# A minibinder against a Microgenomates four-helix bundle

The binder covers a largely hydrophobic surface, edged with polar side chains, on the helices of a four-helix bundle protein from the Microgenomates group. A 90-residue minibinder, it lies against this surface mainly through its helix 3. All structures and outcomes here come from computational prediction, and none is measured in an experiment.

Target sequence: MEKYDLTDQLSRSCKAIPRLIAEGYAKRHQKFGFQKYLDDALAESNETIVSLEQTKDIYGSFIDKNLCEELVKKYDILSKQIYTLRMAWRNFNV

Starting binder: EEEEEAEQLQALLEFTKEDIEEIEEEIEELEEEAKDEELKELLEAAKKKLKKKKRKLKKGGNGDDDVIDDIIEVQILKIILNVLNILPII

Backbone model:
């Protein structure tokens, strides 16, 4: 069922984002090291939002639409948090 | 411009101090619900680091690179916690 494809994608996204941030922070003293990984983490979060919206639009009768909407809200908050961290790091690392 | 960034840093520091207690509570809740041993280890490590930062910030760790790193690390933990709140829903 399409639920398994979405679950697998969400699981990979949830693991990728913390991994990217942790790797970037470990490299924060290299030129552009953290910023690049933060950009990648932000892209991952935004791509997951798109996947959730597409799944809701295409497969809404097979899934819980309220769950998809809740996940979109949580990832939207996550994207904003990553973006805020990215901007703060840029300002401090001039 | 430098004075503007110092004001932003001070505001972020105040916000970070208030967030630490909420983050500690969320970590404990996630530890109780965690089924993945790898997740439990990450949460314990994060909790230990957060307690150290709480003590350091309470002492008034002033005005150098360590404060900036501490602020960034708390914001990283906040992001990780948000991700971990998403994971059980999946």
């Amino acid at each position: 069922m399409e639920k398994y494809d979405l679950t697998d994608q969400l699981s990979r996204s949830c693991k990728a984002i913390p991994r990217l941030i942790a790797e970037g922070y470990a490299k924060r003293h290299q030129k552009f090291g953290f910023q690049k990984y933060l950009d990648d983490a932000l892209a991952e979060s935004n791509e997951t939002i798109v996947s959730l919206e597409q799944t809701k639009d295409i497969y809404g009768s097979f899934i819980d639409k309220n769950l998809c909407e809740e996940l979109v809200k949580k990832y939207d908050i996550l994207s904003k948090q990553i973006y805020t961290l990215r901007m703060a790091w840029r300002n401090f690392n001039v | 411009e430098e004075e503007e960034e110092a004001e932003q840093l001070q505001a972020l520091l105040e916000f970070t101090k208030e967030d630490i207690e909420e983050i500690e509570e969320e970590i404990e809740e996630l530890e109780e619900e965690a089924k993945d041993e790898e997740l439990k280890e990450l949460l314990e490590a994060a909790k230990k680091k957060l307690k150290k930062k709480k003590r350091k910030l309470k002492k008034g760790g002033n005005g150098d690179d360590d404060v900036i790193d501490d602020i960034i690390e708390v914001q990283i933990l906040k992001i990780i916690l948000n991700v971990l709140n998403i994971l059980p829903i999946i």

Each variant is made from, and compared with, the best design so far, called the reference. Substitutions are always in the binder.

## The ends of the interface and the face of helix 3

Variant 1, L9->W + I89->V, ranks level with the reference. In helix 1, tryptophan meets target F92 as leucine does. Near the end of helix 3, the shorter valine still reaches target L67, L71 and K74, so both positions keep their partners.

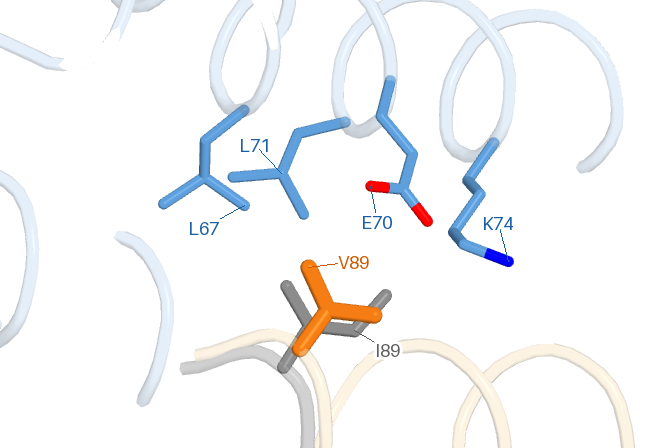
I89->V beside target L67, E70, L71 and K74, with the old side chain gray, the new one orange and target residues blue. Throughout, dashed lines are the polar contacts of just the one model drawn; the text goes by what most predictions agree on, which may be fewer bonds.

Variant 2, K17->L + I89->A, leaves predicted affinity essentially unchanged. Position 17 in helix 1 has no lasting target contact with either side chain. Alanine at 89 only grazes target L67, L71 and K74, suggesting that the isoleucine's packing there contributes little.

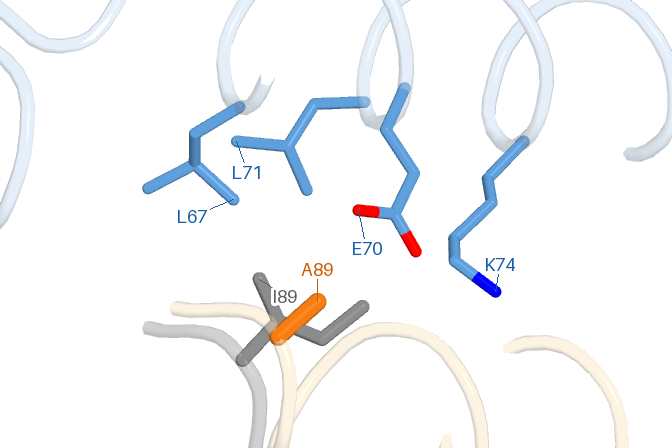
I89->A with target L67, E70, L71 and K74.

Variant 3, V83->W + I86->Q, ranks lower. On helix 3, V83 rests against target C14, P18 and L78, and I86 against target C14, K74 and Y75. The variant yields no reliable pose, so its contacts are unknown. A bulky indole may not fit, or a polar amide may suit this nonpolar patch poorly.

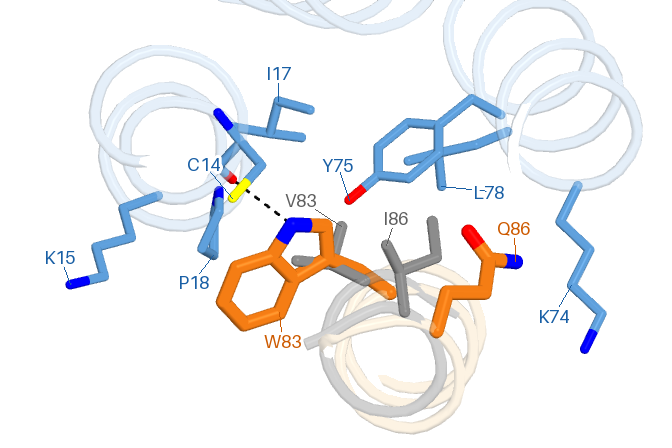
V83->W + I86->Q near target C14, P18, K74, Y75 and L78.

With variant 4, E5->L + L9->M, the ranking holds steady. Position 5 in helix 1 brushes target N91 before and after, and methionine takes over the contact with target F92. This edge seems indifferent to which hydrophobic residue occupies position 9.

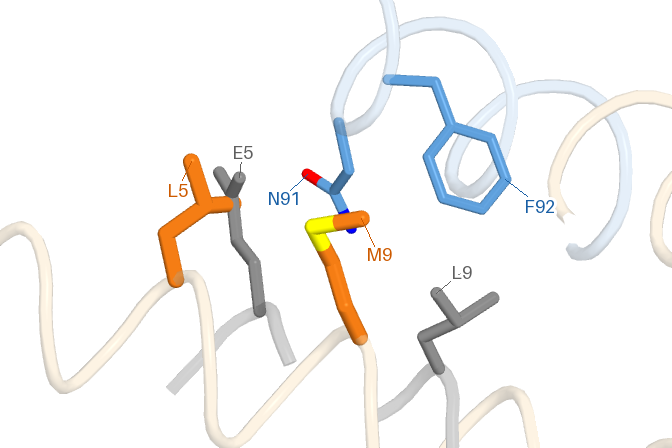
E5->L + L9->M beside target N91 and F92.

Variant 5, L9->I + V83->T, also ranks alongside the reference. Isoleucine keeps the contact with target F92. Threonine, shaped much like valine, stays against target P18 and L78 but loses C14. Position 83 apparently accepts some polarity in a small side chain.

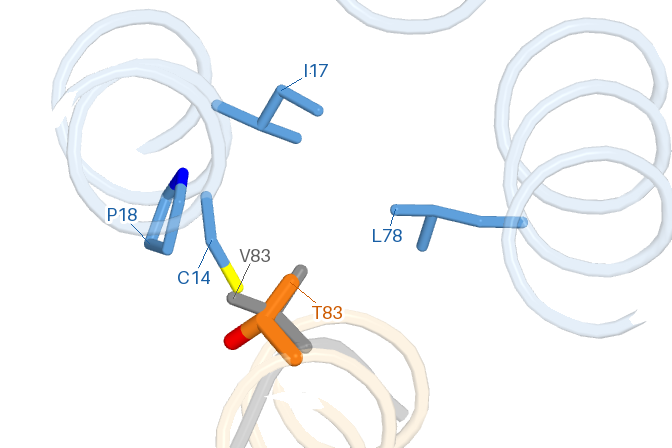
V83->T with target C14, I17, P18 and L78.

Predicted affinity decreases in variant 6, E73->Q + I79->L. In the middle of helix 3, E73 hydrogen-bonds to and lies against target Y25, while I79 nests among target I21, L78, Q81, I82 and L85. No dependable pose emerges for the variant. Losing the charge or moving the side-chain branch could be responsible, and the two cannot be separated.

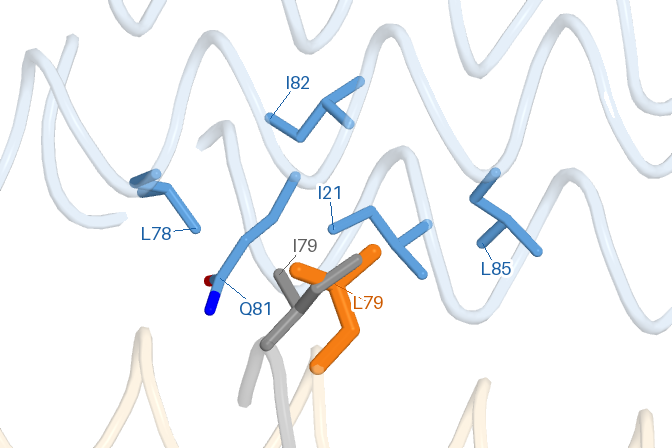
I79->L among target I21, L78, Q81, I82 and L85.

Variant 7, L87->W + I89->Q, makes no appreciable difference to the ranking. Near the end of helix 3, tryptophan only skims target C14, where leucine packs, and glutamine retains just target L71. Again, packing at this end looks dispensable.

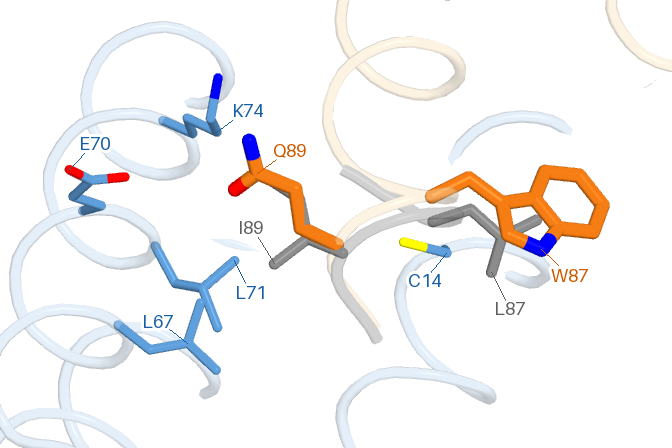
L87->W + I89->Q near target C14, L67, E70, L71 and K74.

## Around target Q81 and the aromatic patch

Variant 8, Q75->K + N82->T + I89->A, ranks higher and becomes the reference. All lie in helix 3. Lysine keeps the glutamine's contact with target L85 and extends to A88. Threonine preserves the asparagine's hydrogen bond to target Q81 and adds packing on L78, plausibly through its methyl group. Binder N85 also gains a hydrogen bond to target K74. Alanine at 89 again makes only glancing contact, and its neutral showing in variant 2 points toward the other substitutions, though neither is isolated.

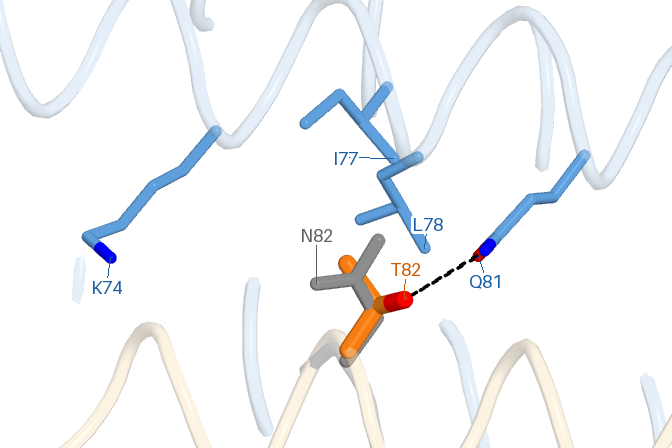
N82->T with target K74, I77, L78 and Q81.

In variant 9, L12->E + I72->L, predicted affinity increases, and both substitutions are carried forward. Position 12 in helix 1 still touches target F92, and position 72 in helix 3 still sits against target Y25, L85, W89 and F92. Leucine may fit this aromatic pocket better, but the unchanged partners do not explain the gain.

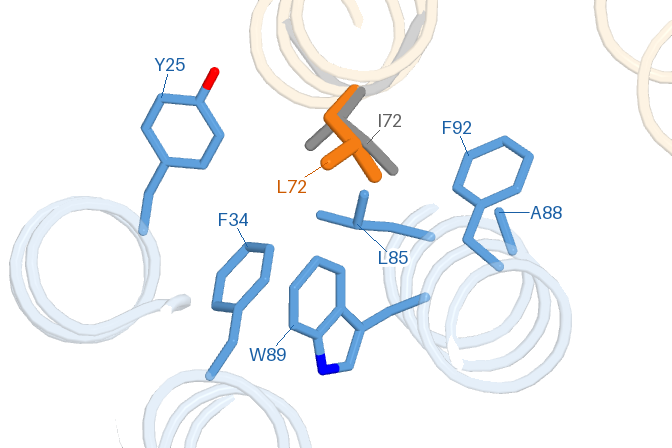
I72->L amid target Y25, F34, L85, A88, W89 and F92.

## The rim and the binder's C-terminus

Variant 10, Q8->L + L87->E, ranks about the same as the reference. In helix 1, position 8 loses its faint contact with target N91. Glutamate at 87 gives up most of the leucine's packing on target C14, so this reference seems able to spare it.

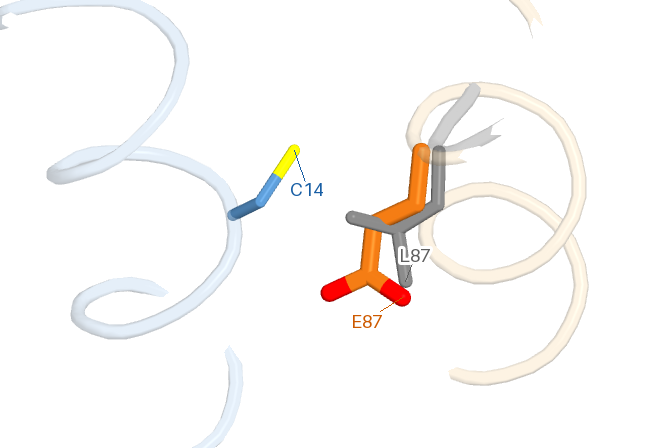
L87->E beside target C14.

Variant 11, P88->I + I90->Q, ranks higher and is adopted as the reference. Position 88 makes no persistent target contact either way, and the terminal glutamine lies on target L10 as isoleucine does. Binder N85 and A89 now pack against target K74. Removing proline, which lacks a backbone NH, may let the end of helix 3 settle, although the substitutions are only tested together.

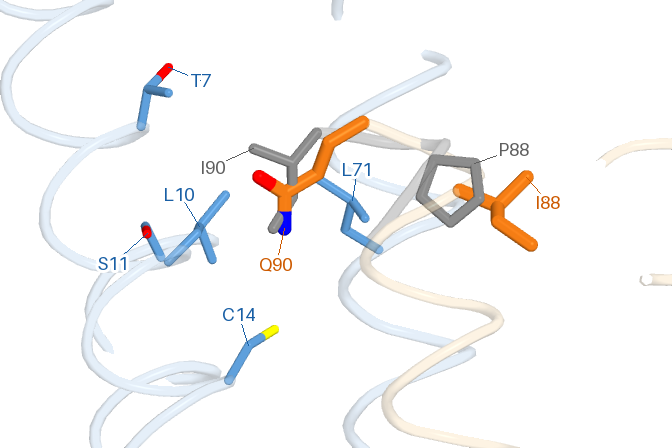
P88->I + I90->Q near target T7, L10, S11, C14 and L71.

Variant 12, I68->N + A89->Q, ranks lower. Glutamine keeps the alanine's contact with target K74, adds a hydrogen bond to it and reaches target L67. Early in helix 3, asparagine still touches target F92, but offers that ring a polar amide in place of hydrocarbon. Since glutamine at 89 is tolerated in variant 7, position 68 is the likelier cause.

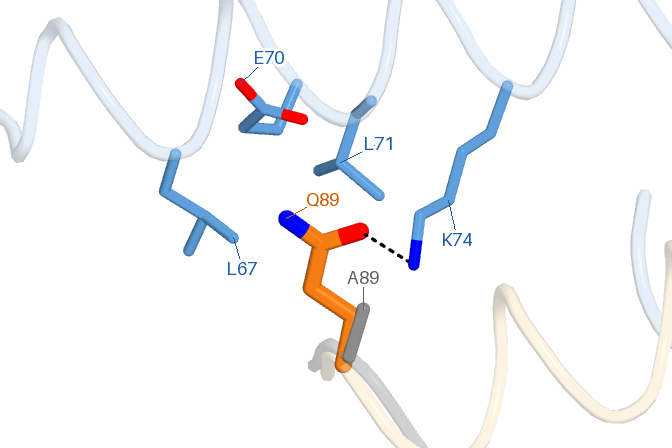
A89->Q with target L67, E70, L71 and K74.

## Target Y25, R28 and their surroundings

Predicted affinity decreases sharply in variant 13, D69->N + L72->A + Q90->R. The salt bridge from binder D69 to target R28 becomes a neutral hydrogen bond. Alanine at 72 keeps target W89 but loses Y25, L85 and F92, and arginine at 90 leaves target L10 to graze S11. Binder I71 also loses target F92, and binder I76 loses target L85. An underfilled aromatic pocket is a plausible cause, with the other changes possibly adding to it.

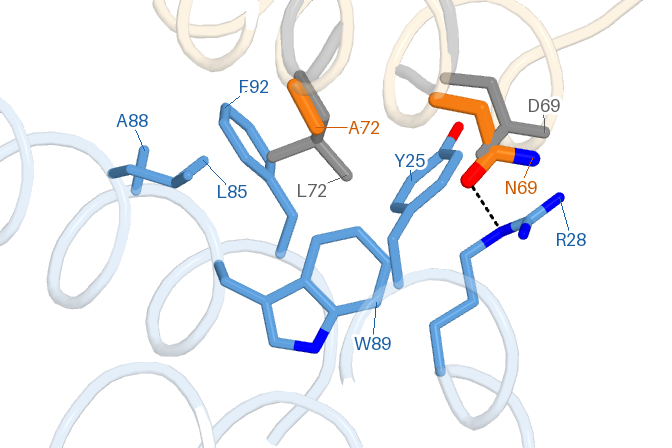
D69->N + L72->A with target Y25, R28, L85, A88, W89 and F92.

Variant 14, Q8->M + E73->D + K78->Q, ranks below the reference. The shorter aspartate still hydrogen-bonds to target Y25 but no longer packs against it. Position 8 loses its weak touch on target N91, and position 78 in helix 3 only skims target Q81 throughout. The lost packing on the tyrosine is the most evident explanation, though it is not tested alone.

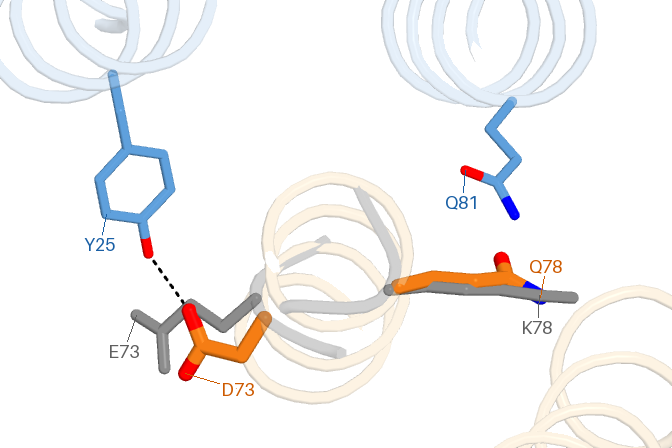
E73->D + K78->Q beside target Y25 and Q81.

## Helix 1 and the flanks of helix 3

Variant 15, Q8->L + E33->Q, leaves the ranking where it is. Leucine again drops the marginal contact with target N91, and position 33 in helix 1 has no stable target partner before or after. Both appear peripheral.

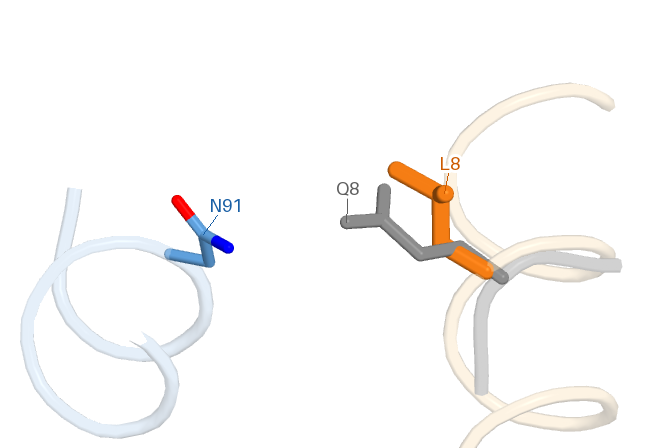
Q8->L near target N91.

For variant 16, E5->M + G61->D, predicted affinity is about unchanged. Methionine brushes target N91 and V94, where glutamate has no lasting contact, and loop position 61 remains unengaged. Binder L72 loses target L85 without evident cost, so not every contact in that pocket seems essential.

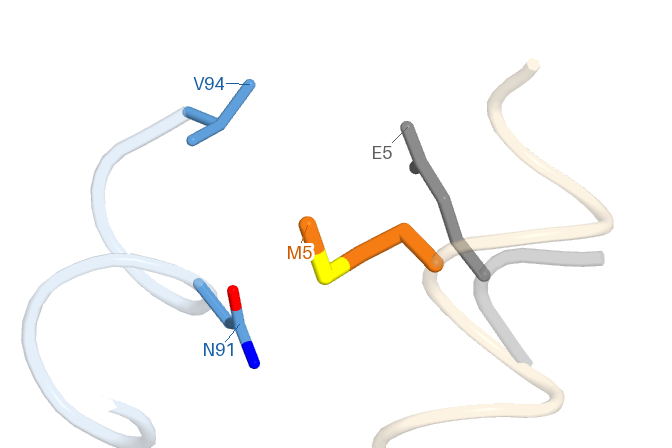
E5->M near target N91 and V94.

Variant 17, E1->S + I80->D, ranks higher and takes over as the reference. The N-terminal residue has no regular target contact in either form. On helix 3, I80 packs against target P18, which aspartate only grazes. The contacts do not explain the gain, but position 80 evidently need not be hydrophobic.

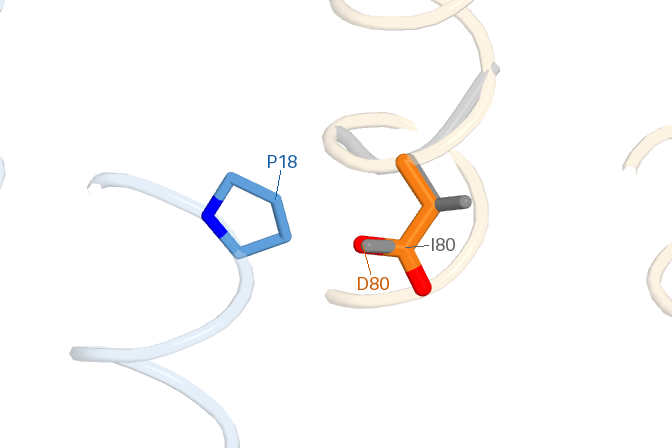
I80->D beside target P18.

## Facing target K74

Variant 18, D65->E + K78->R + N85->D, ranks on a par with the reference. On helix 3, glutamate newly brushes target H29, arginine packs more fully on target Q81, and aspartate turns the hydrogen bond with target K74 into a salt bridge while keeping its packing. Binder L9 gains contact with target F92, while binder I79 loses target L78. The gains and the loss may cancel, or the added contacts may be worth little.

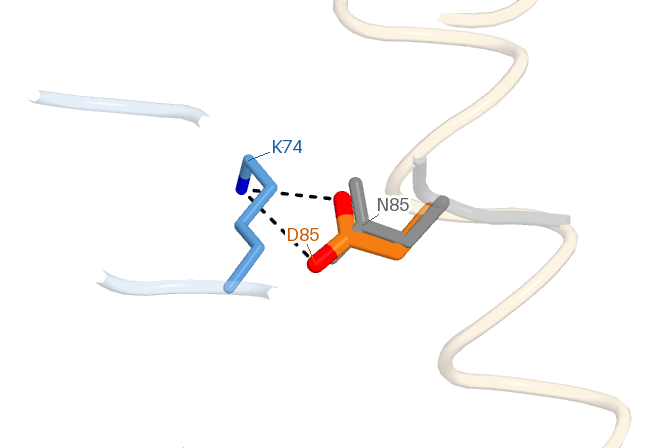
N85->D with target K74.

Variant 19, N85->D + L87->E, ranks lower. The pose shifts, position 85 loses its hydrogen bond and packing with target K74, and position 87 loses target C14. Each substitution is tolerated in an earlier variant, so the combination or its context may be at fault. With binder D80 nearby, accumulated negative charge could unsettle this end of helix 3.

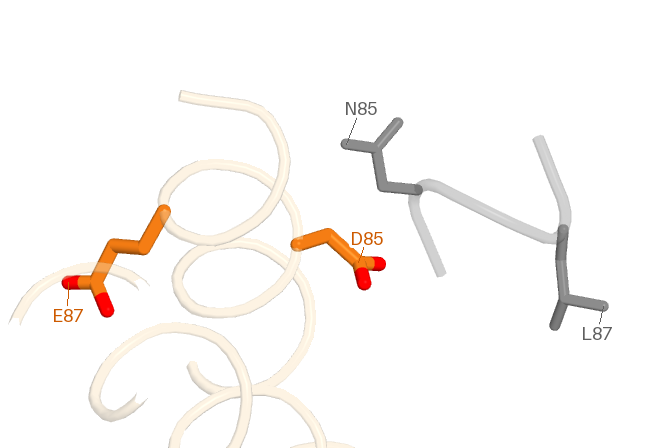
N85->D + L87->E, with the old binder overlaid on the new pose and no target residue near enough to draw.

## What the target surface asks for

The best design overall is variant 17, which ranks far higher than the start and has a confidently predicted interface. It carries E1->S + L12->E + I72->L + Q75->K + I80->D + N82->T + P88->I + I89->A + I90->Q.

Final binder: SEEEEAEQLQAELEFTKEDIEEIEEEIEELEEEAKDEELKELLEAAKKKLKKKKRKLKKGGNGDDDVIDDILEVKILKIDLTVLNILIAQ

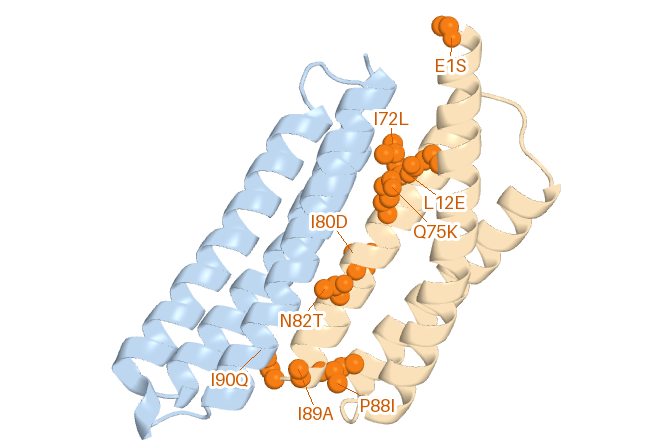
The whole final complex, with the target pale blue, the binder pale orange and side chains that differ from the start as orange spheres.

The predictions favor a helix 3 with a continuous aliphatic face. Binder I68, I71 and L72 cover target F92, with L72 also reaching target Y25 and W89. Binder I76 and I79 cover target I21 and L85, while a small residue at 83 and isoleucine at 86 fill the patch around target C14.

Along the edges, the favored design pairs binder D69 with target R28, E73 with target Y25, K75 with target L85 and A88, T82 with target L78 and Q81, and N85 with target K74. The helix 1 positions tried are permissive, as is position 89, and the helix 3 terminus fares well without proline.

Because substitutions are tested in groups, the cautions are inferences. The predictions argue against shrinking position 72, making 68 or 86 polar, enlarging 83, altering E73 or I79, and placing acidic residues at both 85 and 87.